The binder, an antibody Fv, covered a surface of helices and loops on a DNA-binding HxlR family transcriptional regulator from Bacteroidota, where a hydrophobic patch adjoined a polar stretch.

Target sequence: MKKENSTNSINSQYLLNTCDFNYVLQLISGRWKSQIIFSIAHGNNRFSLIKNDLENISDQVLGRQLKMLEKEGIIERAEISETIPKGIKYTFTQKADSLIPLLRQLCYWGGQNRLTE

Starting design: VH: EVQLVESGAEVKKPGSSVKVSCKASGGIFINFAISWVRQAPGQGLEWMGRIFIMFGDTRYAQKFQGRVTITADESTSTAYMELSSLRSEDTAVYYCARLINYPDDDPRDYWGQGTTVTVSS VL: QSALTQPASVSGSLGQSVTISCTGTSSLNLGLLDVSWYQQHPGKAPNLMIYDSKRASGVSNRFSGSKSGNTASLTISGLQAEDEADYYCSSKGARNRLVFGGGTKLTVL

Predicted complex (target, then binder):
Amino acid sequence: MKKENSTNSINSQYLLNTCDFNYVLQLISGRWKSQIIFSIAHGNNRFSLIKNDLENISDQVLGRQLKMLEKEGIIERAEISETIPKGIKYTFTQKADSLIPLLRQLCYWGGQNRLTE
Amino acid sequence: EVQLVESGAEVKKPGSSVKVSCKASGGIFINFAISWVRQAPGQGLEWMGRIFIMFGDTRYAQKFQGRVTITADESTSTAYMELSSLRSEDTAVYYCARLINYPDDDPRDYWGQGTTVTVSS
Amino acid sequence: QSALTQPASVSGSLGQSVTISCTGTSSLNLGLLDVSWYQQHPGKAPNLMIYDSKRASGVSNRFSGSKSGNTASLTISGLQAEDEADYYCSSKGARNRLVFGGGTKLTVL
């Protein structure tokens, strides 16, 4: 019986190895990555704010997705010095700062071009 | 430095719609989240919904879902709130506001002056 | 009906301290959420006083916010005549939808 994990792994490696746009697709693909990015862009910069913004994401899934985005250099963690215990906030890296406007343009294009236009 | 200026007072009949505008100046409009908050005479504050301008993301209070539409026009730096199927209990002052949403955000709110909407037969 | 419960009114004498409470529900647990406090004078838009237990820009240190369990509190020390106003708590409910409390009228005697 073919495992679902092996199929997803092969597809991810294919996307990473073909062209630069497919790297971007891999970076934002899946149910949660783009939604998390948009939530952070809207200013939800703490775990609890991001989780409450999204519908039905578990702590474990959100934690994993945030770790993946951090590993990809899209977000970074920082301490919030005025909280006890010290909280963690998520901010976009310089790498991501140039990506966010492009994602906005894609959203605008989608709004203009879905079948109702 | 951020200023929000709302459109003028409106008198409406039951069953009609009203569209209130909120023109922003100062700051970068695309980075704003604009909320709409109303207050009926002698009553408390009631959050209606908000729009994040950057991605056009809207969220409405469940009480108003289906009756309220919040939009924005980046070319004029103006947000809009349209409330349909008006009833007498919709008589209120309608505020637009850029509310603080995050611990590290600018620790100031910016509020419009309020728009009085009167619904009478 | 608001999911955040405040007393309808409180009063205090000039120079004294007062505390205004705000209590959540099981589904809107203030111990797990940030709480903000707003002051509103008659005929004017609300003004942010406290966000996440911190004072907003330009707000006097006479105003402080705290939480214990599912109850948030706004404390105003050294009451002045200008403190007479309506006070609202707020927090984020499901999907970060904002909820205001019913409001508390502060009378300065």

Numbering is sequential along each chain. At the start, heavy-chain CDR-H2 lay over the patch, around target F38, L103, R104 and C107, while light-chain CDR-L3 met target N44, N52, D53 and E55. Every structure and every effect on binding described here was computed rather than measured. Each trial altered the best design so far, called the current lead.

## Trial 1: light-chain 93

The first swap was light-chain G to R at position 93, in CDR-L3, where the glycine backbone hydrogen-bonded to target N52. It was predicted to destabilize the complex severely and was dropped. No reliable binding pose emerged; arginine may have been too bulky for so close an approach.

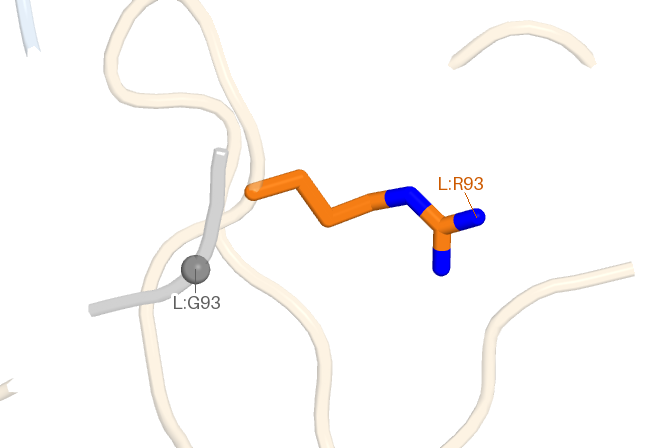
Light-chain G to R at position 93, with the old residue gray and the new one orange; target residues, blue in close-ups, are too distant to appear here. Dashes in these pictures mark polar contacts in a single prediction; only those that persist from model to model count as bonds in the text.

## Trial 2: heavy-chain 56

Heavy-chain G to F at position 56 replaced a CDR-H2 residue that had no lasting contact with the target. The modelled interface improved greatly, and the variant became the current lead. The ring rested against target R104, C107 and Y108, probably extending the buried surface beside heavy-chain F55. The backbone of heavy-chain I53 also gained a hydrogen bond to target R104.

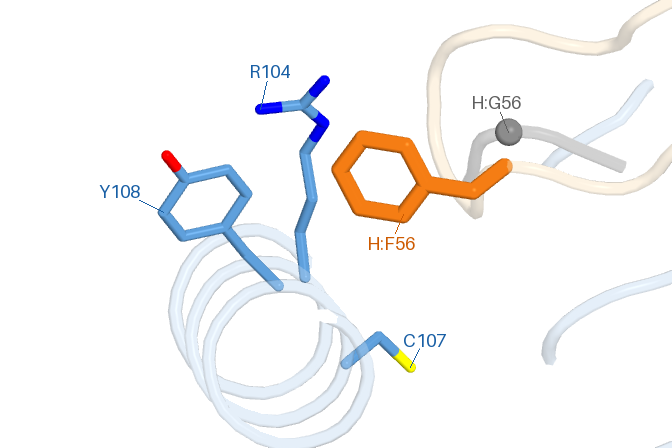
Heavy-chain G to F at position 56, with target R104, C107 and Y108.

## Trial 3: light-chain 92 and 96

Light-chain K to W at position 92 came with N to Y at position 96. The lysine had touched target L49, and the asparagine had hydrogen-bonded to target N44, N52 and the L49 backbone. Far inferior by the score, the pair was rejected. The binder could not be placed with confidence, perhaps because large rings crowded a closely fitted polar site.

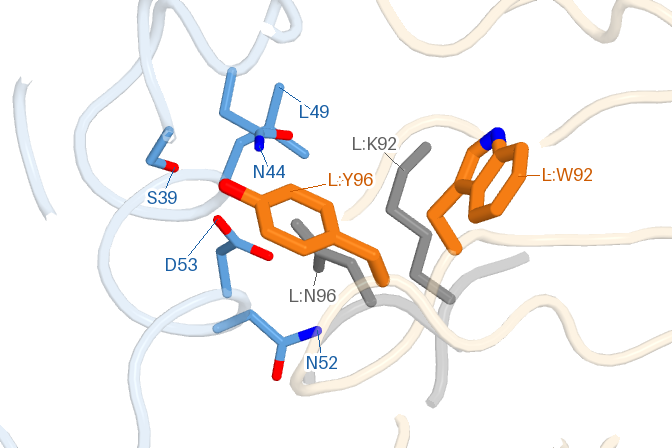
Light-chain K to W at position 92 and N to Y at position 96, overlaid on the earlier pose near target N44, L49, N52 and D53.

## Trial 4: heavy-chain 33 and 102

The heavy-chain swaps were A to T at position 33, in CDR-H1, and Y to N at position 102, in CDR-H3. Alanine had lacked a steady partner, while tyrosine had leaned on target G43. Together they were predicted to stabilize the complex, and both were kept. Threonine packed against target H42 and hydrogen-bonded to it, whereas asparagine only grazed target G43 and N45. The new hydrogen bond may have helped, though neither swap was tested alone.

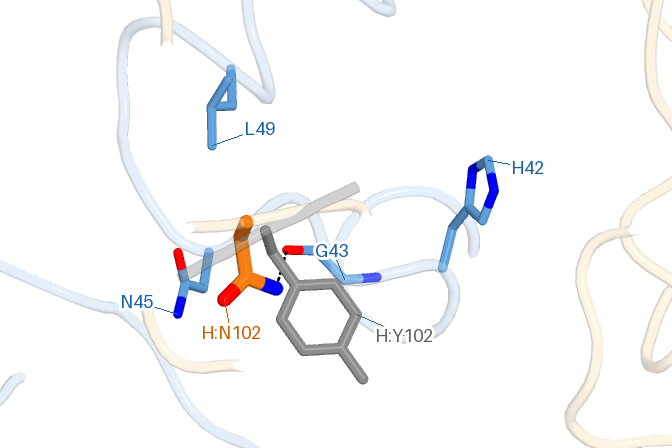
Heavy-chain Y to N at position 102, with target H42, G43, N45 and L49.

## Trial 5: heavy-chain 56 and 102

Heavy-chain F to N at position 56 replaced the ring lying on target R104, C107 and Y108, while N to Y at position 102 restored tyrosine beside target G43 and N45. The modelled interface deteriorated, so the current lead stood. The new asparagine scarcely reached target G111, and the tyrosine made only glancing contact. Given trial 2, lost aromatic packing was the likely cause.

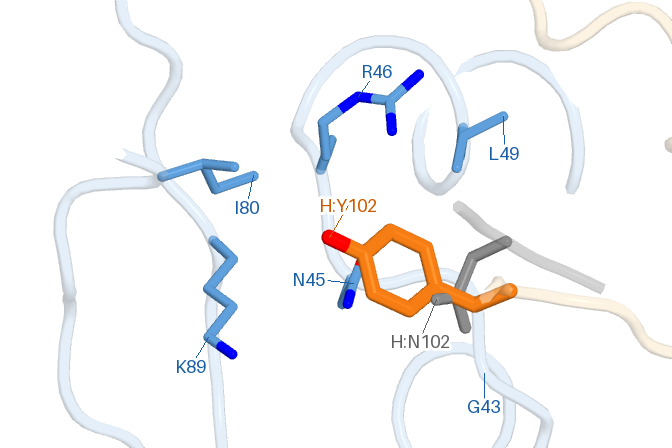
Heavy-chain N to Y at position 102, near target G43, N45, R46 and K89.

## Trial 6: light-chain 96

Light-chain N to F at position 96 changed only the asparagine bonded to target N44, L49 and N52. The result was inferior by the score and was set aside. Phenylalanine instead touched target H42 and made a backbone hydrogen bond to target D53, which lost its salt bridge to heavy-chain R59. Ring packing apparently could not replace an amide that both donates and accepts hydrogen bonds.

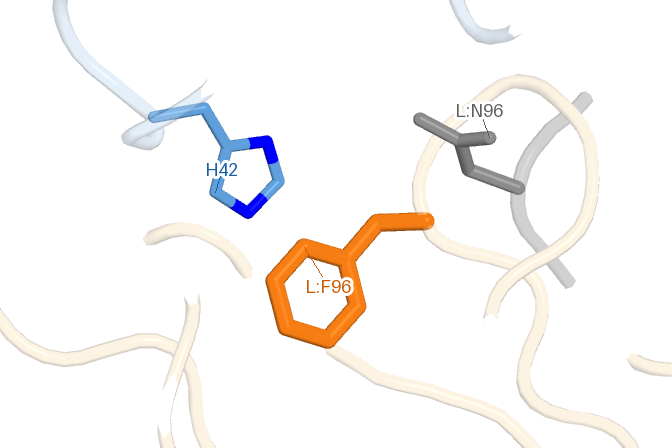
Light-chain N to F at position 96 beside target H42, with the old binder superimposed on the new pose.

## Trial 7: heavy-chain 54, light-chain 33

Heavy-chain M to D at position 54 accompanied light-chain L to Q at position 33, in CDR-L1. Methionine had lain against target I100 and R104, and leucine against target N52. The modelled interface deteriorated sharply, and neither swap was retained. Aspartate formed a salt bridge with target R104, glutamine merely brushed target S48, and heavy-chain T33 lost hold of target H42. The bridge may not have repaid the cost of stripping water from polar groups.

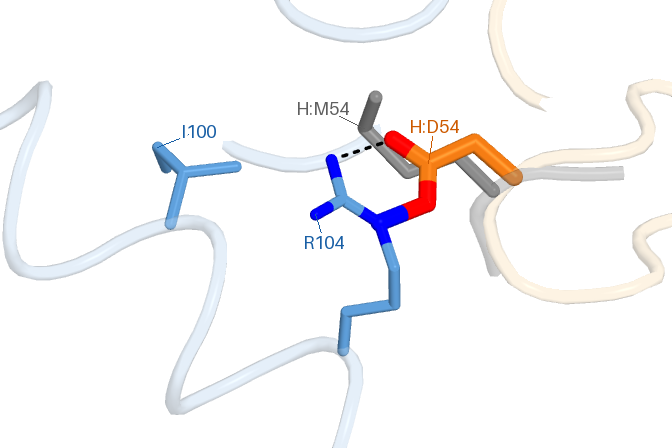
Heavy-chain M to D at position 54, with target I100 and R104.

## Trial 8: light-chain 32

Light-chain L to I at position 32 altered a CDR-L1 residue whose backbone hydrogen-bonded to target S48. The variant was about level by the score, leaving the current lead in place. Isoleucine hardly touched that serine, suggesting that the bond contributed little.

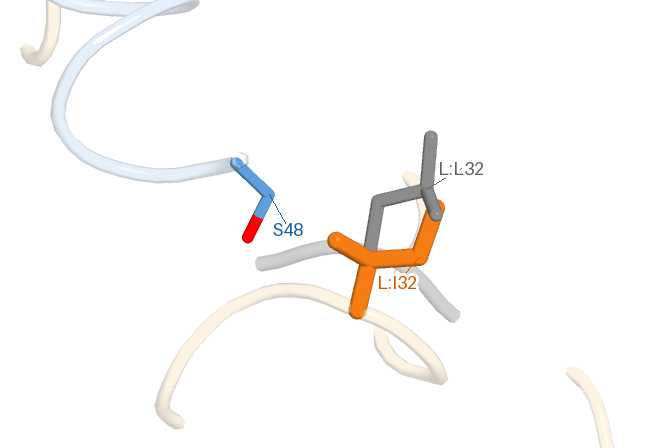
Light-chain L to I at position 32, with target S48.

## Trial 9: heavy-chain 55 and 59

In CDR-H2, heavy-chain F to K at position 55 joined R to K at position 59. The ring had nestled among target F38, A41, L103, R104 and C107, and the arginine had formed a salt bridge with target D53. The pair was predicted to destabilize the complex greatly and was discarded. There was no dependable pose to inspect, but a charge in the hydrophobic patch was a plausible cause.

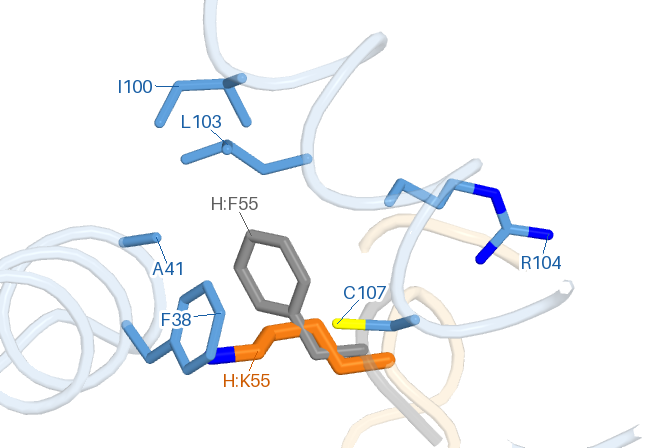
Heavy-chain F to K at position 55, overlaid on the earlier pose among target F38, A41, L103, R104 and C107.

## Trial 10: heavy-chain 55, light-chain 93

Heavy-chain F to M at position 55 revisited that patch, and light-chain G to H at position 93 replaced the glycine bonded to target N52. By the score, this variant was far inferior, and the current lead remained. Histidine kept the backbone bond, but methionine packed against target F38 alone. A flexible chain probably filled the patch less well than a ring, although losing the glycine could also have mattered.

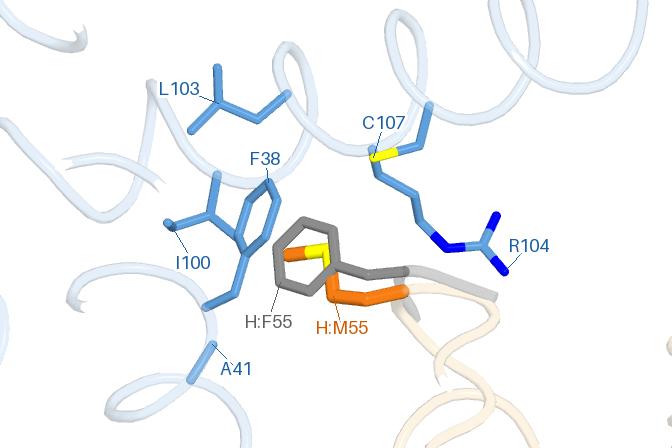
Heavy-chain F to M at position 55, among target F38, A41, L103, R104 and C107.

## Trial 11: heavy-chain 103, light-chain 34

Heavy-chain P to Y at position 103, in CDR-H3, was paired with light-chain D to I at position 34, in CDR-L1. Proline had skimmed target R46, with which the aspartate had formed a salt bridge. The modelled interface deteriorated, and both swaps were dropped. Tyrosine lay against target R46 and isoleucine against target L49. This packing may not have made up for the arginine's lost charge partner.

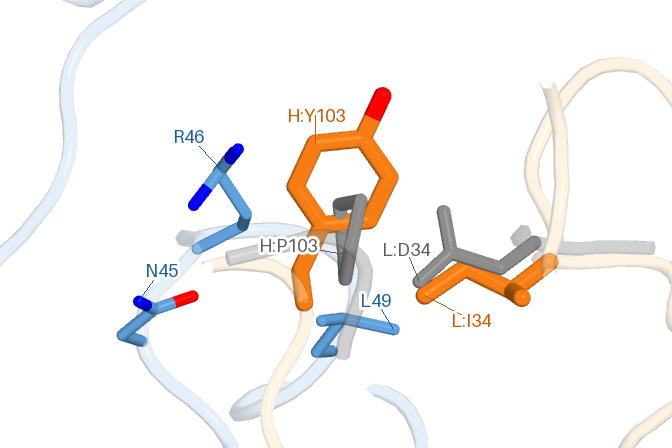
Heavy-chain P to Y at position 103 and light-chain D to I at position 34, with target N45, R46 and L49.

## Trial 12: heavy-chain 108, light-chain 34

Heavy-chain R to K at position 108 changed a CDR-H3 residue without a regular target contact, while light-chain D to P at position 34 replaced the aspartate paired with target R46. The variant was superior by the score and became the current lead. The lysine stayed clear of the target, but the new proline and heavy-chain P103 both met target L49, and heavy-chain D104 took over the salt bridge. Gaining hydrophobic contact while keeping target R46 paired may explain the joint effect.

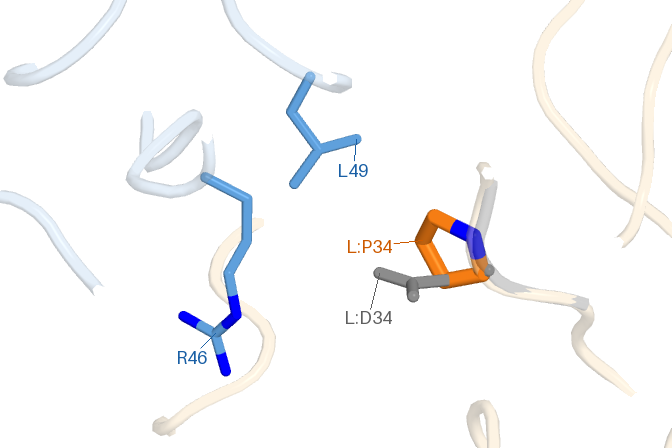
Light-chain D to P at position 34, with target R46 and L49.

## Trial 13: heavy-chain 33, light-chain 34

Heavy-chain T to V at position 33 and light-chain P to L at position 34 replaced the threonine bonded to target H42 and the proline resting on target L49. Predicted to destabilize the complex, they were not kept. Valine still touched the histidine but had no hydroxyl to bond with it, and leucine found no steady partner. Either loss could have contributed.

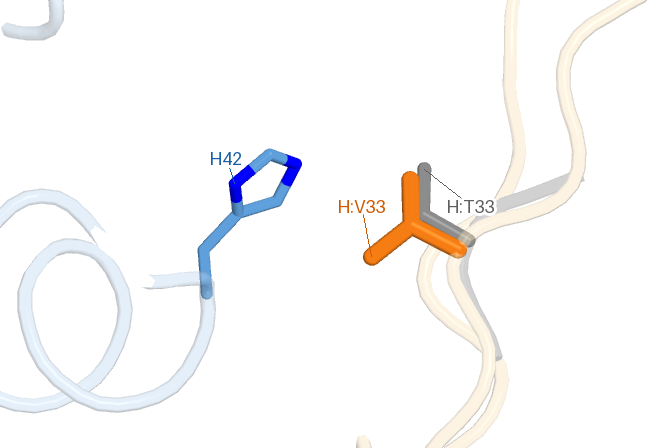
Heavy-chain T to V at position 33, with target H42.

## Trial 14: light-chain 95

Light-chain R to L at position 95 replaced a CDR-L3 arginine that formed a salt bridge with target E55 and hydrogen bonds to the backbone of target N52 and D53. Predicted stability was essentially unchanged, and the current lead stayed. Leucine preserved the backbone bond to target N52 and the packing against target E55, so the charge seemed dispensable.

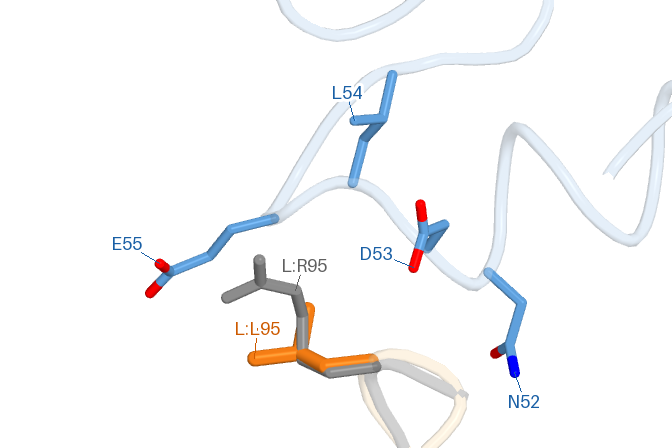
Light-chain R to L at position 95, with target N52, D53, L54 and E55.

## Trial 15: heavy-chain 54, light-chain 34

Heavy-chain M to L at position 54 and light-chain P to L at position 34 changed residues touching target R104 and L49, respectively. The modelled interface held about steady, and the swaps were not adopted. Heavy-chain L54 retained just the backbone bond to target R104, while light-chain L34 this time reached target L49. This tolerance hinted that the valine was the costlier swap in trial 13.

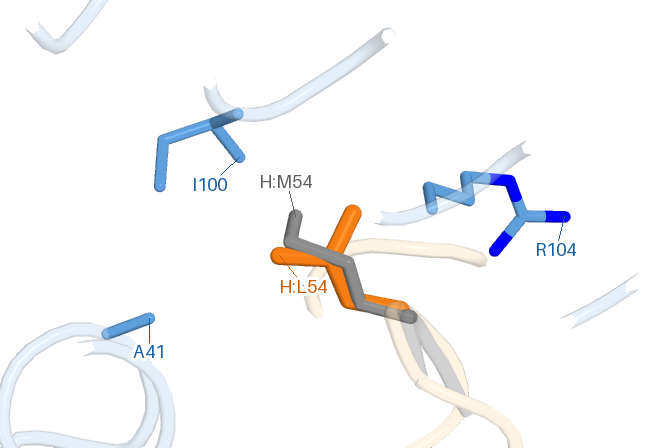
Heavy-chain M to L at position 54, with target A41, I100 and R104.

## The resulting design and the target's preferences

The best design came from trial 12 and was far superior to the start by the score. It carried forward heavy-chain T33, F56, N102 and K108, and light-chain P34.

Final design: VH: EVQLVESGAEVKKPGSSVKVSCKASGGIFINFTISWVRQAPGQGLEWMGRIFIMFFDTRYAQKFQGRVTITADESTSTAYMELSSLRSEDTAVYYCARLINNPDDDPKDYWGQGTTVTVSS VL: QSALTQPASVSGSLGQSVTISCTGTSSLNLGLLPVSWYQQHPGKAPNLMIYDSKRASGVSNRFSGSKSGNTASLTISGLQAEDEADYYCSSKGARNRLVFGGGTKLTVL

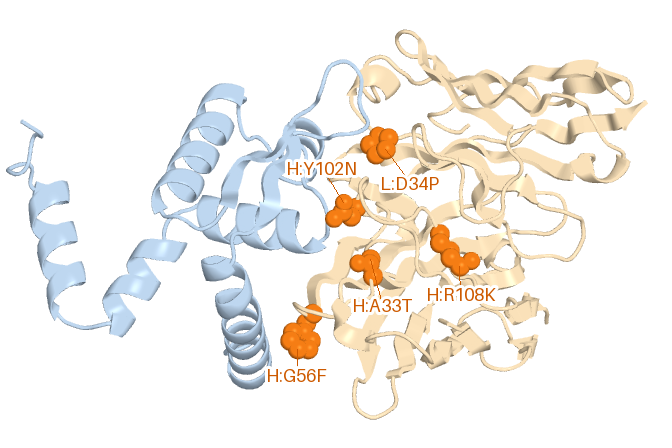
The whole final complex, with the target pale blue, the binder pale orange and side chains that differ from the start as orange spheres.

The predictions favored phenylalanine at heavy-chain positions 55 and 56, covering target F38, A41, L103, R104, C107 and Y108, with the clearest evidence at 56. On the polar stretch, they favored glycine at light-chain 93 and a hydrogen-bonding asparagine at light-chain 96, both engaging target N52. Paired swaps lent more tentative support to a heavy-chain 33 hydroxyl facing target H42, and to nonpolar contact between light-chain 34 and target L49 while target R46 kept an acidic partner.

Light-chain 32 and 95 tolerated the swaps tried. The models argued against bulky residues at light-chain 93 and 96 and, less directly, against charges at heavy-chain 54 and 55, where nonpolar side chains appeared to suit the target best.